Student: The target is a UvrD-like helicase C-terminal domain-containing protein from Actinomycetes.

Target sequence: MRSSGIVPWDLAVTPTALTDATVQAVQRLQQRWSSGTVGVIAPEARIAGLRAALNSVPVLTATQFKGLEWDATVLVDPDGIAGEPRGWNGLYVALTRCTQELGQIRVV

Starting nanobody, numbered sequentially along the chain: QVQLVESGGGLVQAGGSLRLSCAASGSVSNILSTGWYRQAPGKERELVAAIRSTDGKTYYADSVKGRFTISRDNAKNTVYLQMNSLKPEDTAVYYCAAIDRTSLEIYWGQGTQVTVSS

Computed backbone of the complex, before any changes:
């Protein structure tokens, strides 16, 4: 369980706002966890666009995550992650691994 | 918020079949995905099968492909695991789990024992 005590947060955005919202969330997390690691987990289809906007942090699929432990993790489009061949297991790993802060950005 | 109740476990001979049920109640509209996990004594809990709530897309672990089938009855808010051609290595406590889309919490059932005798 997360040692920071920060409750997981949830942000719902439109498709056109997704990349900008993710960039802003990562920037805030990098400031809060300036001595730590911040990363993004997203569905395969969104990886290229997010990497183009986020060159300072890892952007991985749930299967690429492989049980890494970051201080802060942003789950982008968790419904899309769950639709990938191994996405449920990847979501389970991401949700149950210890991180300091966890949040999601959902597309509505 | 979401309560999960498993049923259908038991003792069966190798080659036999069982059907597990996972009945969900509470805030069931928020379930992103429902999965079946199993845990044998002294082993880590492992994902067996999962079904996505929005479109019914399924996943199976390689060890159970072709033998197990996950399905969903939306009218009853129940997810099933049909287990055919059971082997002694399938012996475990089987847990139903669901992810809440909004809170990101994982809800677990109490578990149901499946024992496959050789």
């Amino acid at each position: 369980m997360r040692s920071s005590g920060i409750v997981p947060w949830d942000l719902a955005v439109t498709p056109t706002a997704l990349t900008d919202a993710t960039v802003q969330a990562v920037q805030r997390l990098q400031q809060r966890w300036s001595s730590g690691t911040v990363g993004v987990i997203a569905p395969e289809a969104r990886i290229a666009g997010l990497r183009a906007a986020l060159n300072s942090v890892p952007v991985l699929t749930a299967t690429q995550f492989k049980g890494l432990e970051w201080d802060a993790t942003v789950l982008v489009d968790p419904d899309g992650i769950a639709g990938e061949p191994r996405g449920w297991n990847g979501l389970y790993v991401a949700l149950t691994r210890c991180t300091q802060e966890l949040g999601q950005i959902r597309v509505v | 918020q979401v309560q999960l109740v498993e049923s259908g476990g038991g003792l069966v001979q190798a080659g036999g079949s069982l059907r597990l049920s996972c009945a969900a109640s509470g805030s069931v509209s928020n379930i992103l995905s429902t999965g079946w996990y199993r845990q044998a004594p002294g082993k880590e809990r492992e994902l067996v099968a999962a079904i996505r709530s929005t479109d019914g897309k399924t996943y199976y672990a390689d060890s159970v492909k072709g033998r197990f089938t996950i399905s969903r009855d939306n009218a009853k808010n129940t997810v099933y695991l049909q287990m055919n051609s059971l082997k002694p290595e399938d012996t475990a406590v089987y847990y139903c789990a669901a992810i809440d889309r909004t809170s990101l919490e994982i809800y677990w059932g109490q578990g149901t024992q499946v024992t496959v005798s050789s």

Tutor: All structures and effects on binding here are a prediction model's presumably reasonable guesses, not measurements.

Student: What does the first trial, I99R in the binder's CDR3, do?

Tutor: Predicted binding is reduced. Ile99 lies against the target's Trp88, Leu91 and Leu95, a hydrophobic helix face. With arginine, the model finds no reliable binding pose, probably because burying a charge among nonpolar side chains is costly. The starting design remains the parent sequence, the best so far and the base for new mutations.

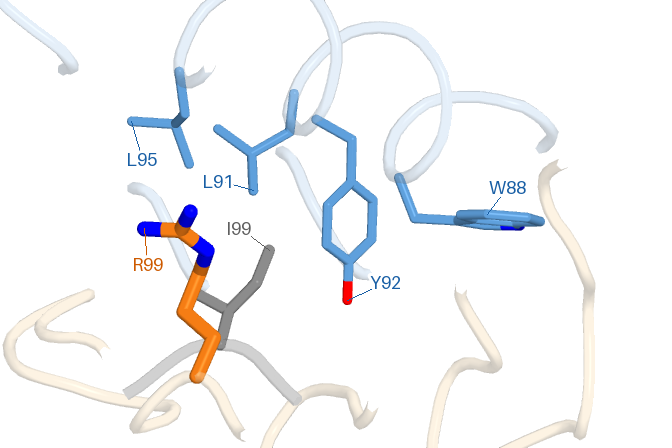
I99R beside target Trp88, Leu91, Tyr92 and Leu95, with the old side chain gray, the new one orange and target residues blue. Only one of the repeated predictions is pictured each time, with dashes for its possible hydrogen bonds; the discussion ignores those that don't recur across predictions.

Student: What about A97I, also in CDR3?

Tutor: It leaves predicted binding essentially unchanged. Ala97 only grazes target Trp88, and the larger isoleucine makes no consistent contact. Elsewhere, binder Tyr59 trades target Arg86 for Trp88, and binder Leu104 loses target Leu75. The extra bulk seems to shuffle contacts without benefit, so alanine stays.

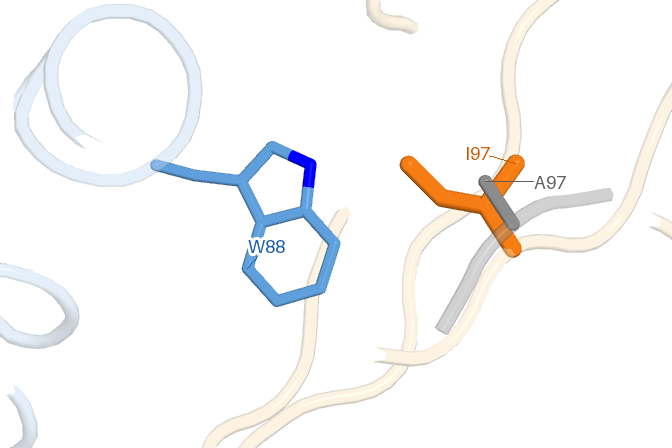
A97I with target Trp88.

Student: And R101P in the same loop?

Tutor: That reduces predicted binding. Arg101 forms a salt bridge with target Asp79, rests against target Arg106 and hydrogen-bonds through the backbone to target Gln104. The variant cannot be placed with confidence. Proline lacks both a charge and a backbone NH and restricts the loop's shape, any of which could matter.

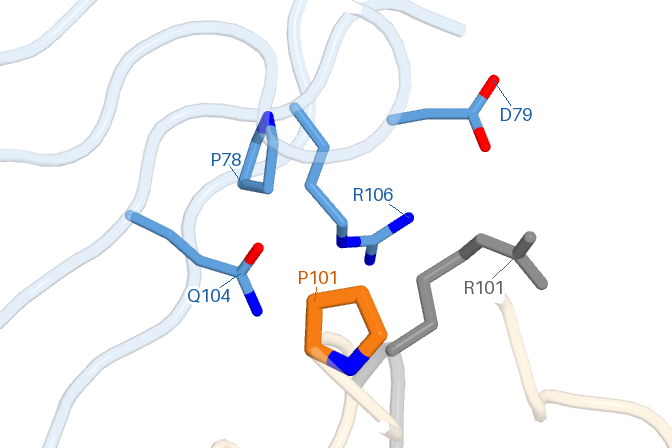
R101P laid onto the earlier design's pose, with target Pro78, Asp79, Gln104 and Arg106.

Student: How does R52K in CDR2 fare?

Tutor: Predicted binding is reduced. Arg52 hydrogen-bonds to the backbone of target Asp79 and lies against target Ala82 and Gly83. Lysine keeps the charge yet leaves the pose uncertain, which suggests that positive charge alone does not satisfy this site.

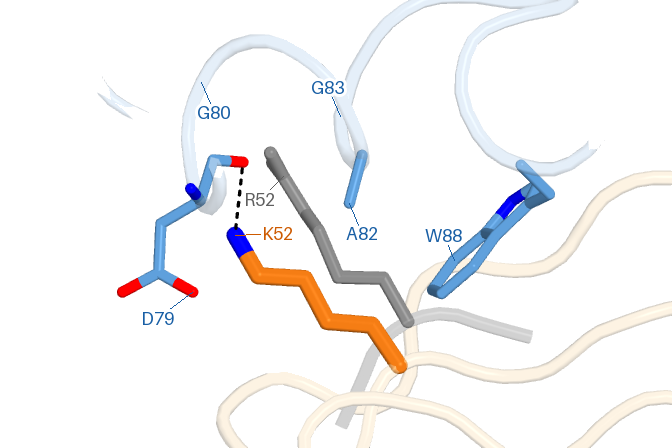
R52K near target Asp79, Gly80, Ala82, Gly83 and Trp88.

Student: What happens with G35W in CDR1?

Tutor: Here predicted binding is reduced. Gly35 sits just within reach of target Trp88, and the variant has no dependable pose. A position with little contact need not have room to spare: a large indole may crowd the space that the target's own tryptophan occupies.

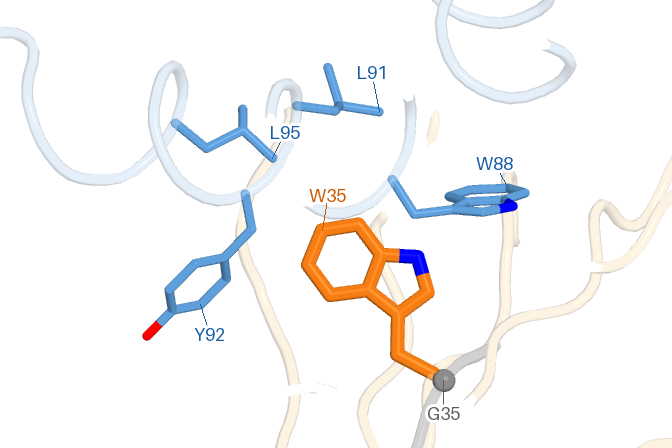
G35W with target Trp88, Leu91, Tyr92 and Leu95.

Student: Back in CDR3, what does L104N do?

Tutor: The mutation reduces predicted binding. Leu104 nestles among the target's Leu75, Leu95, Leu102 and Gln104, where helix and strands meet. Asparagine gives no convincing complex. Although similar in size, its polar amide is probably a poor partner for this leucine-rich patch.

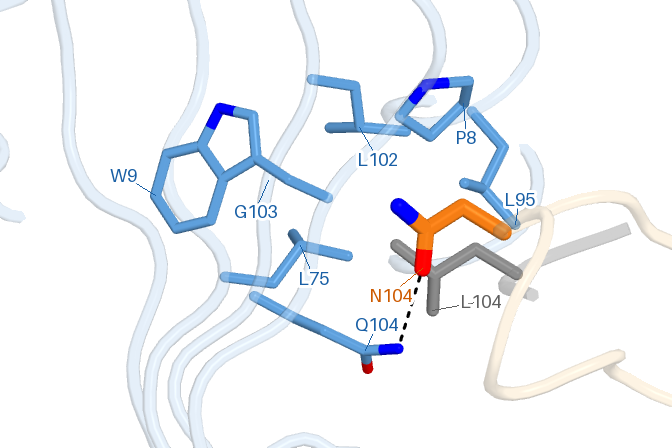
L104N among target residues including Leu75, Leu95, Leu102 and Gln104.

Student: Suppose T54K in CDR2 is combined with L104I?

Tutor: Together they reduce predicted binding. Thr54 only brushes target Asp79, while Leu104 occupies that leucine-rich patch, and the double mutant has no reliable pose. Isoleucine branches closer to the backbone and might fit differently, but this trial cannot separate the mutations. Neither is kept.

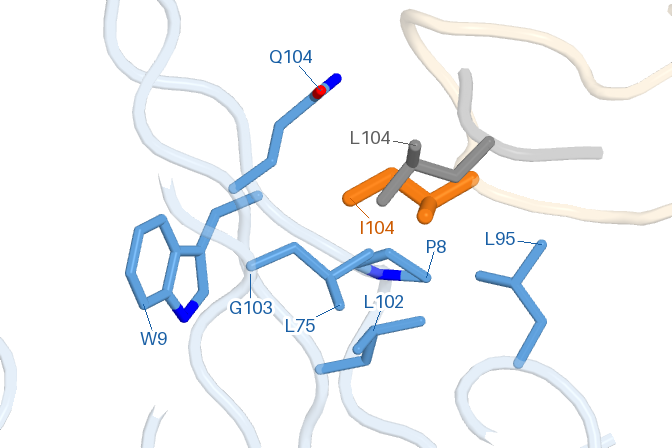
L104I among target residues including Pro8, Leu75, Leu95 and Leu102.

Student: What is the effect of Y59K in CDR2?

Tutor: Predicted binding is reduced. Tyr59 leans on Arg86 in a target loop, and with lysine the binder's placement becomes uncertain. An aromatic ring offers arginine a broad surface, whereas lysine is narrow and carries a like charge, which may explain the loss.

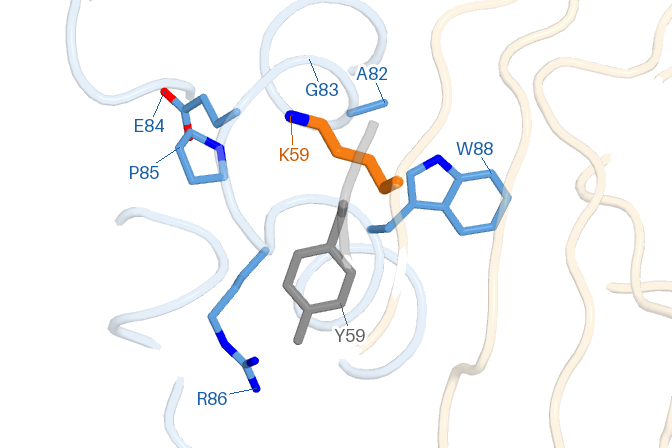
Y59K near target residues including Glu84, Pro85, Arg86 and Trp88.

Student: And R52S?

Tutor: With serine, predicted binding is reduced. There is no trustworthy pose to compare with arginine's contacts at target Asp79, Ala82 and Gly83. A small polar side chain may cover that helix end poorly, though this is only an inference.

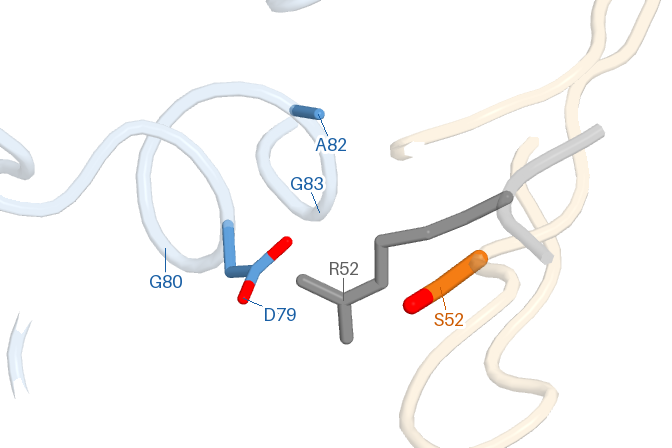
R52S with target Asp79, Gly80, Ala82 and Gly83.

Student: How about L32R in CDR1 together with Y59L?

Tutor: The pair reduces predicted binding. In the parent sequence, Leu32 touches target Pro78 and Asp79, and Tyr59 touches target Arg86. The variant cannot be positioned reliably. Adding a charge at one site or removing a ring at the other could be responsible.

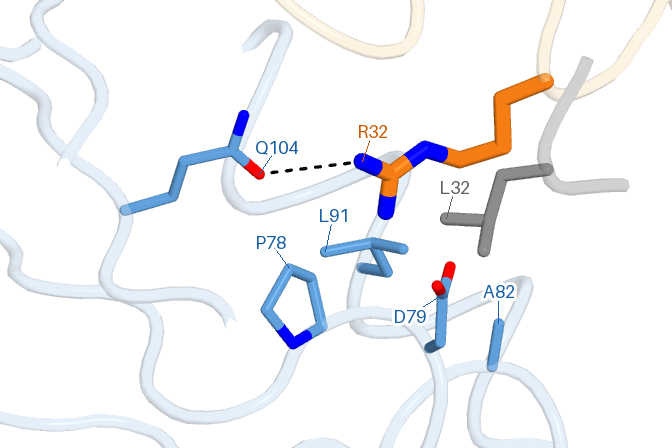
L32R with target Pro78, Asp79, Ala82, Leu91 and Gln104.

Student: What comes of K57V with Y59W, both in CDR2?

Tutor: Predicted binding is improved, and this becomes the parent sequence. Trp59 covers target Pro85 as well as Arg86, which tyrosine already reached. Val57 gives up lysine's hydrogen bond to the backbone of target Gly83 and only skims that residue, while binder Tyr37 loses target Tyr92. A broader ring against proline is a plausible source of the gain, but neither mutation is tested alone.

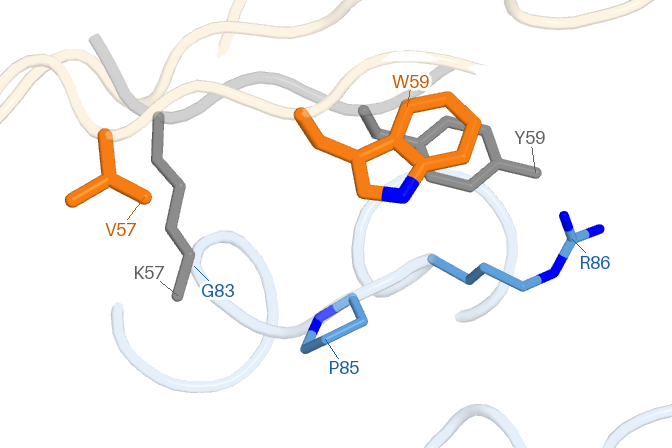
Y59W and K57V with target Gly83, Pro85 and Arg86.

Student: On that parent sequence, what does G35E do?

Tutor: Predicted binding is greatly reduced. Glycine's faint contact with target Trp88 gives way to an unresolved pose. Glutamate would bring bulk and a charge that is hard to bury beside the ring. Taken with G35W, this suggests that the position needs to stay small.

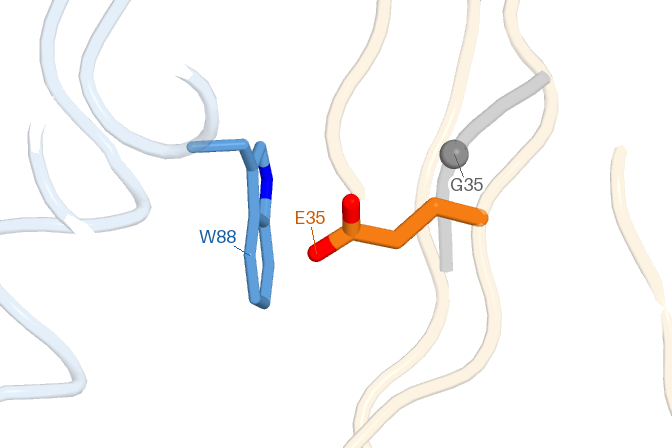
G35E with target Trp88.

Student: And G35M paired with R101L?

Tutor: This trial reduces predicted binding sharply, leaving no credible pose. Methionine adds bulk where glycine sits near target Trp88, and leucine cannot reproduce Arg101's salt bridge to target Asp79. Both could contribute, in unknown shares, and neither is carried forward.

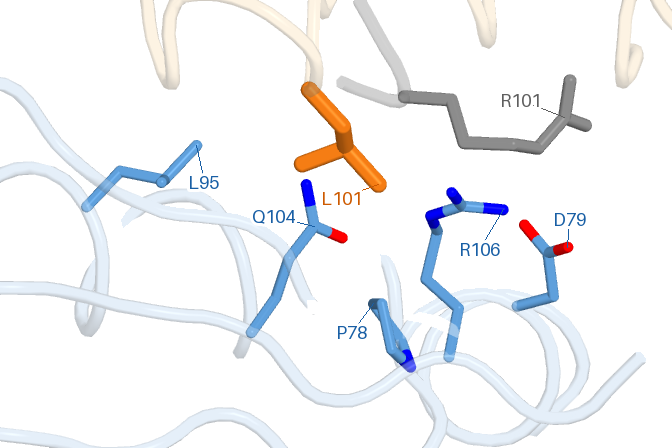
R101L with target Pro78, Asp79, Leu95, Gln104 and Arg106.

Student: What about L32M in CDR1?

Tutor: It reduces predicted binding. Leucine sits against target Pro78 and Asp79, whereas methionine makes only glancing contact with those and with Ala82 and Leu91. Binder Tyr37 regains target Tyr92, apparently without making up the difference. The more flexible chain may settle less snugly, and leucine stays.

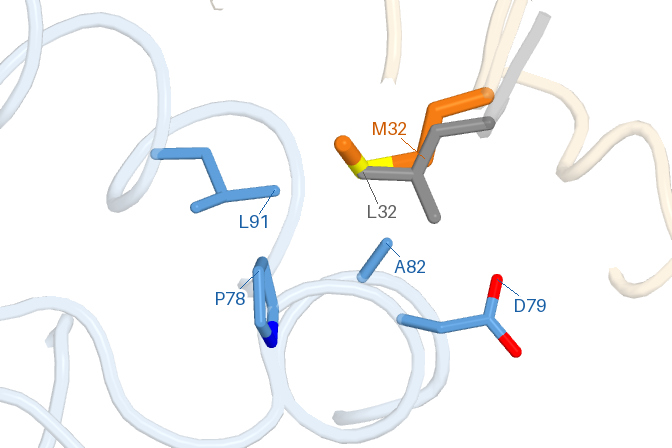
L32M with target Pro78, Asp79, Ala82 and Leu91.

Student: How does T54K do by itself?

Tutor: Predicted binding is improved, so Lys54 joins Val57 and Trp59 in the parent sequence. Like threonine, lysine only brushes target Asp79, and binder Leu47 loses target Asn89, so the contacts do not explain the gain. Longer-range attraction to the aspartate is one possibility. The result also points to L104I as the liability in the earlier pair, although the parent sequence differs.

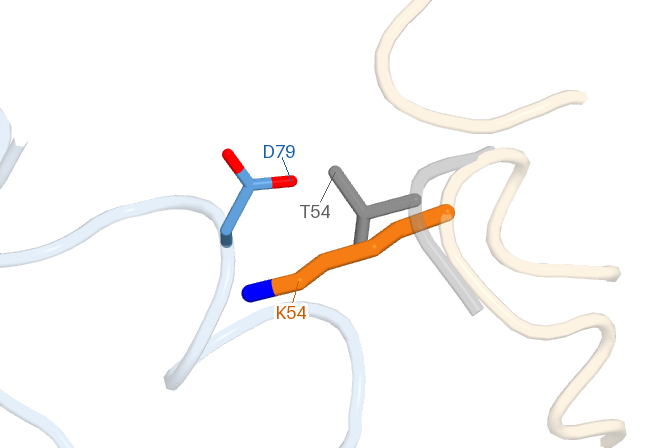
T54K with target Asp79.

Student: What follows from W59Y plus T102V in CDR3?

Tutor: Predicted binding is reduced. Trp59 at this stage contacts target Pro85, while tyrosine reaches both Pro85 and Arg86. Thr102 lightly touches target Asp10, Gln104 and Arg106, and valine drops the last of these. Binder Leu47 also recovers target Asn89. These contacts offer no clear explanation, and either mutation could be responsible, so the parent sequence stands.

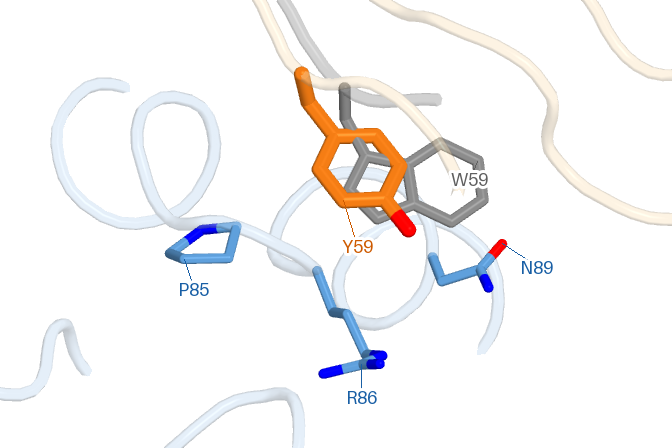
W59Y with target Pro85, Arg86 and Asn89.

Student: What does L32I do?

Tutor: It greatly reduces predicted binding. Leu32 rests on target Pro78 in the parent sequence, but its isomer yields no dependable pose. Since methionine also falls short, the site seems to depend on leucine's particular shape as well as its hydrophobicity.

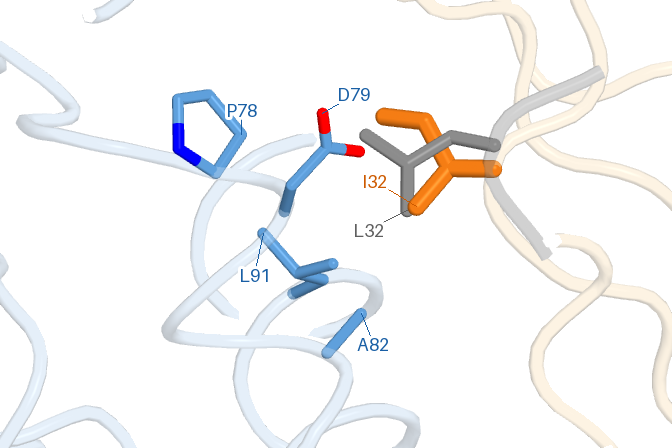
L32I with target Pro78, Asp79, Ala82 and Leu91.

Student: And R52P in CDR2?

Tutor: Predicted binding is greatly improved, and the mutation enters the parent sequence. Proline loses arginine's hydrogen bond to the backbone of target Asp79 but still lies against target Ala82 and Gly83. Around it, binder Lys54 now forms a salt bridge with Asp79, binder Val57 exchanges its packing against Gly83 for a hydrogen bond between their backbones, and binder Leu32 reaches Ala82. The binder's framework Trp108 loses target Tyr92.

Proline may hold CDR2 in a shape that lets its neighbours engage, which lysine and serine would not enforce. Arginine's hydrogen bond appears dispensable, at least with Lys54, Val57 and Trp59 present.

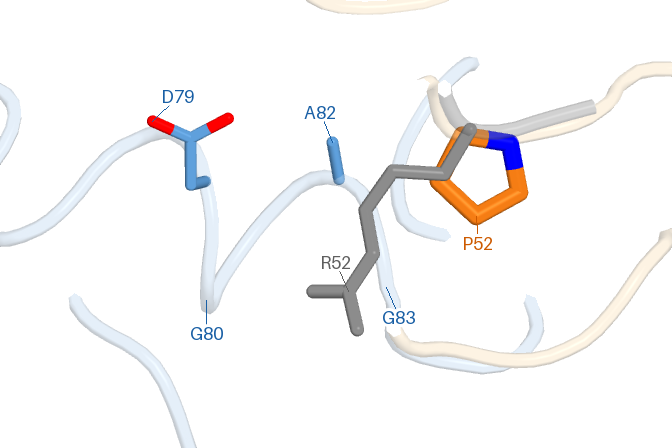
R52P with target Asp79, Gly80, Ala82 and Gly83.

Student: How do L104F and I106V in CDR3 fare together?

Tutor: They reduce predicted binding. Phe104 retains leucine's contacts with target Leu75, Leu95, Leu102 and Gln104 but loses Pro8. Val106, shorter than isoleucine, keeps target Tyr92 and loses Leu95. Elsewhere, binder Leu32 gains target Leu91, and binder Arg101 loses target Arg106. The hydrophobic surfaces probably match less closely, though the effect cannot be assigned to either mutation.

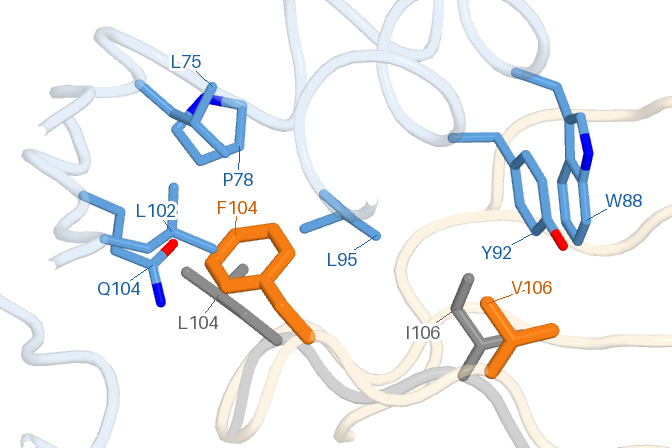
L104F and I106V with target residues including Leu75, Tyr92, Leu95, Leu102 and Gln104.

Student: Which design is best overall?

Tutor: The one carrying R52P, T54K, K57V and Y59W. Its predicted binding is greatly improved over the start, and its interface is modelled with confidence.

Final sequence: QVQLVESGGGLVQAGGSLRLSCAASGSVSNILSTGWYRQAPGKERELVAAIPSKDGVTWYADSVKGRFTISRDNAKNTVYLQMNSLKPEDTAVYYCAAIDRTSLEIYWGQGTQVTVSS

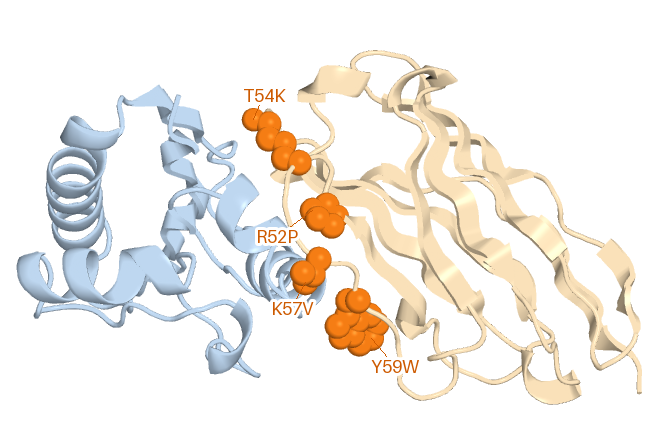
The whole final complex, with the target pale blue, the binder pale orange and side chains that differ from the start as orange spheres.

Student: So what does this target want from a binder?

Tutor: The predictions favor a closely fitted hydrophobic core. Target Trp88 is surrounded by the binder's Ser33, Ala50, Ala97 and Ile99 and its framework Leu47 and Tyr37, with the tyrosine also supplying a hydrogen bond. In CDR3, aliphatic Ile99, Leu104 and Ile106 cover the target's Leu91, Tyr92 and Leu95 and the adjoining Leu75 and Leu102.

Around that core, they favor positive side chains at binder positions 54 and 101 to pair with target Asp79, and leucine at binder position 32 against target Pro78. CDR2 does best with proline at 52 against target Ala82 and Gly83, along with the pairing of Val57 and Trp59, which bonds to the target backbone at Gly83 and covers Pro85 and Arg86.

They argue against enlarging binder Gly35, putting charged or polar groups at 99 or 104, placing lysine at 59, or giving up Arg101. Even conservative swaps deserve caution, as L32I shows: shape appears to matter here as much as chemical class.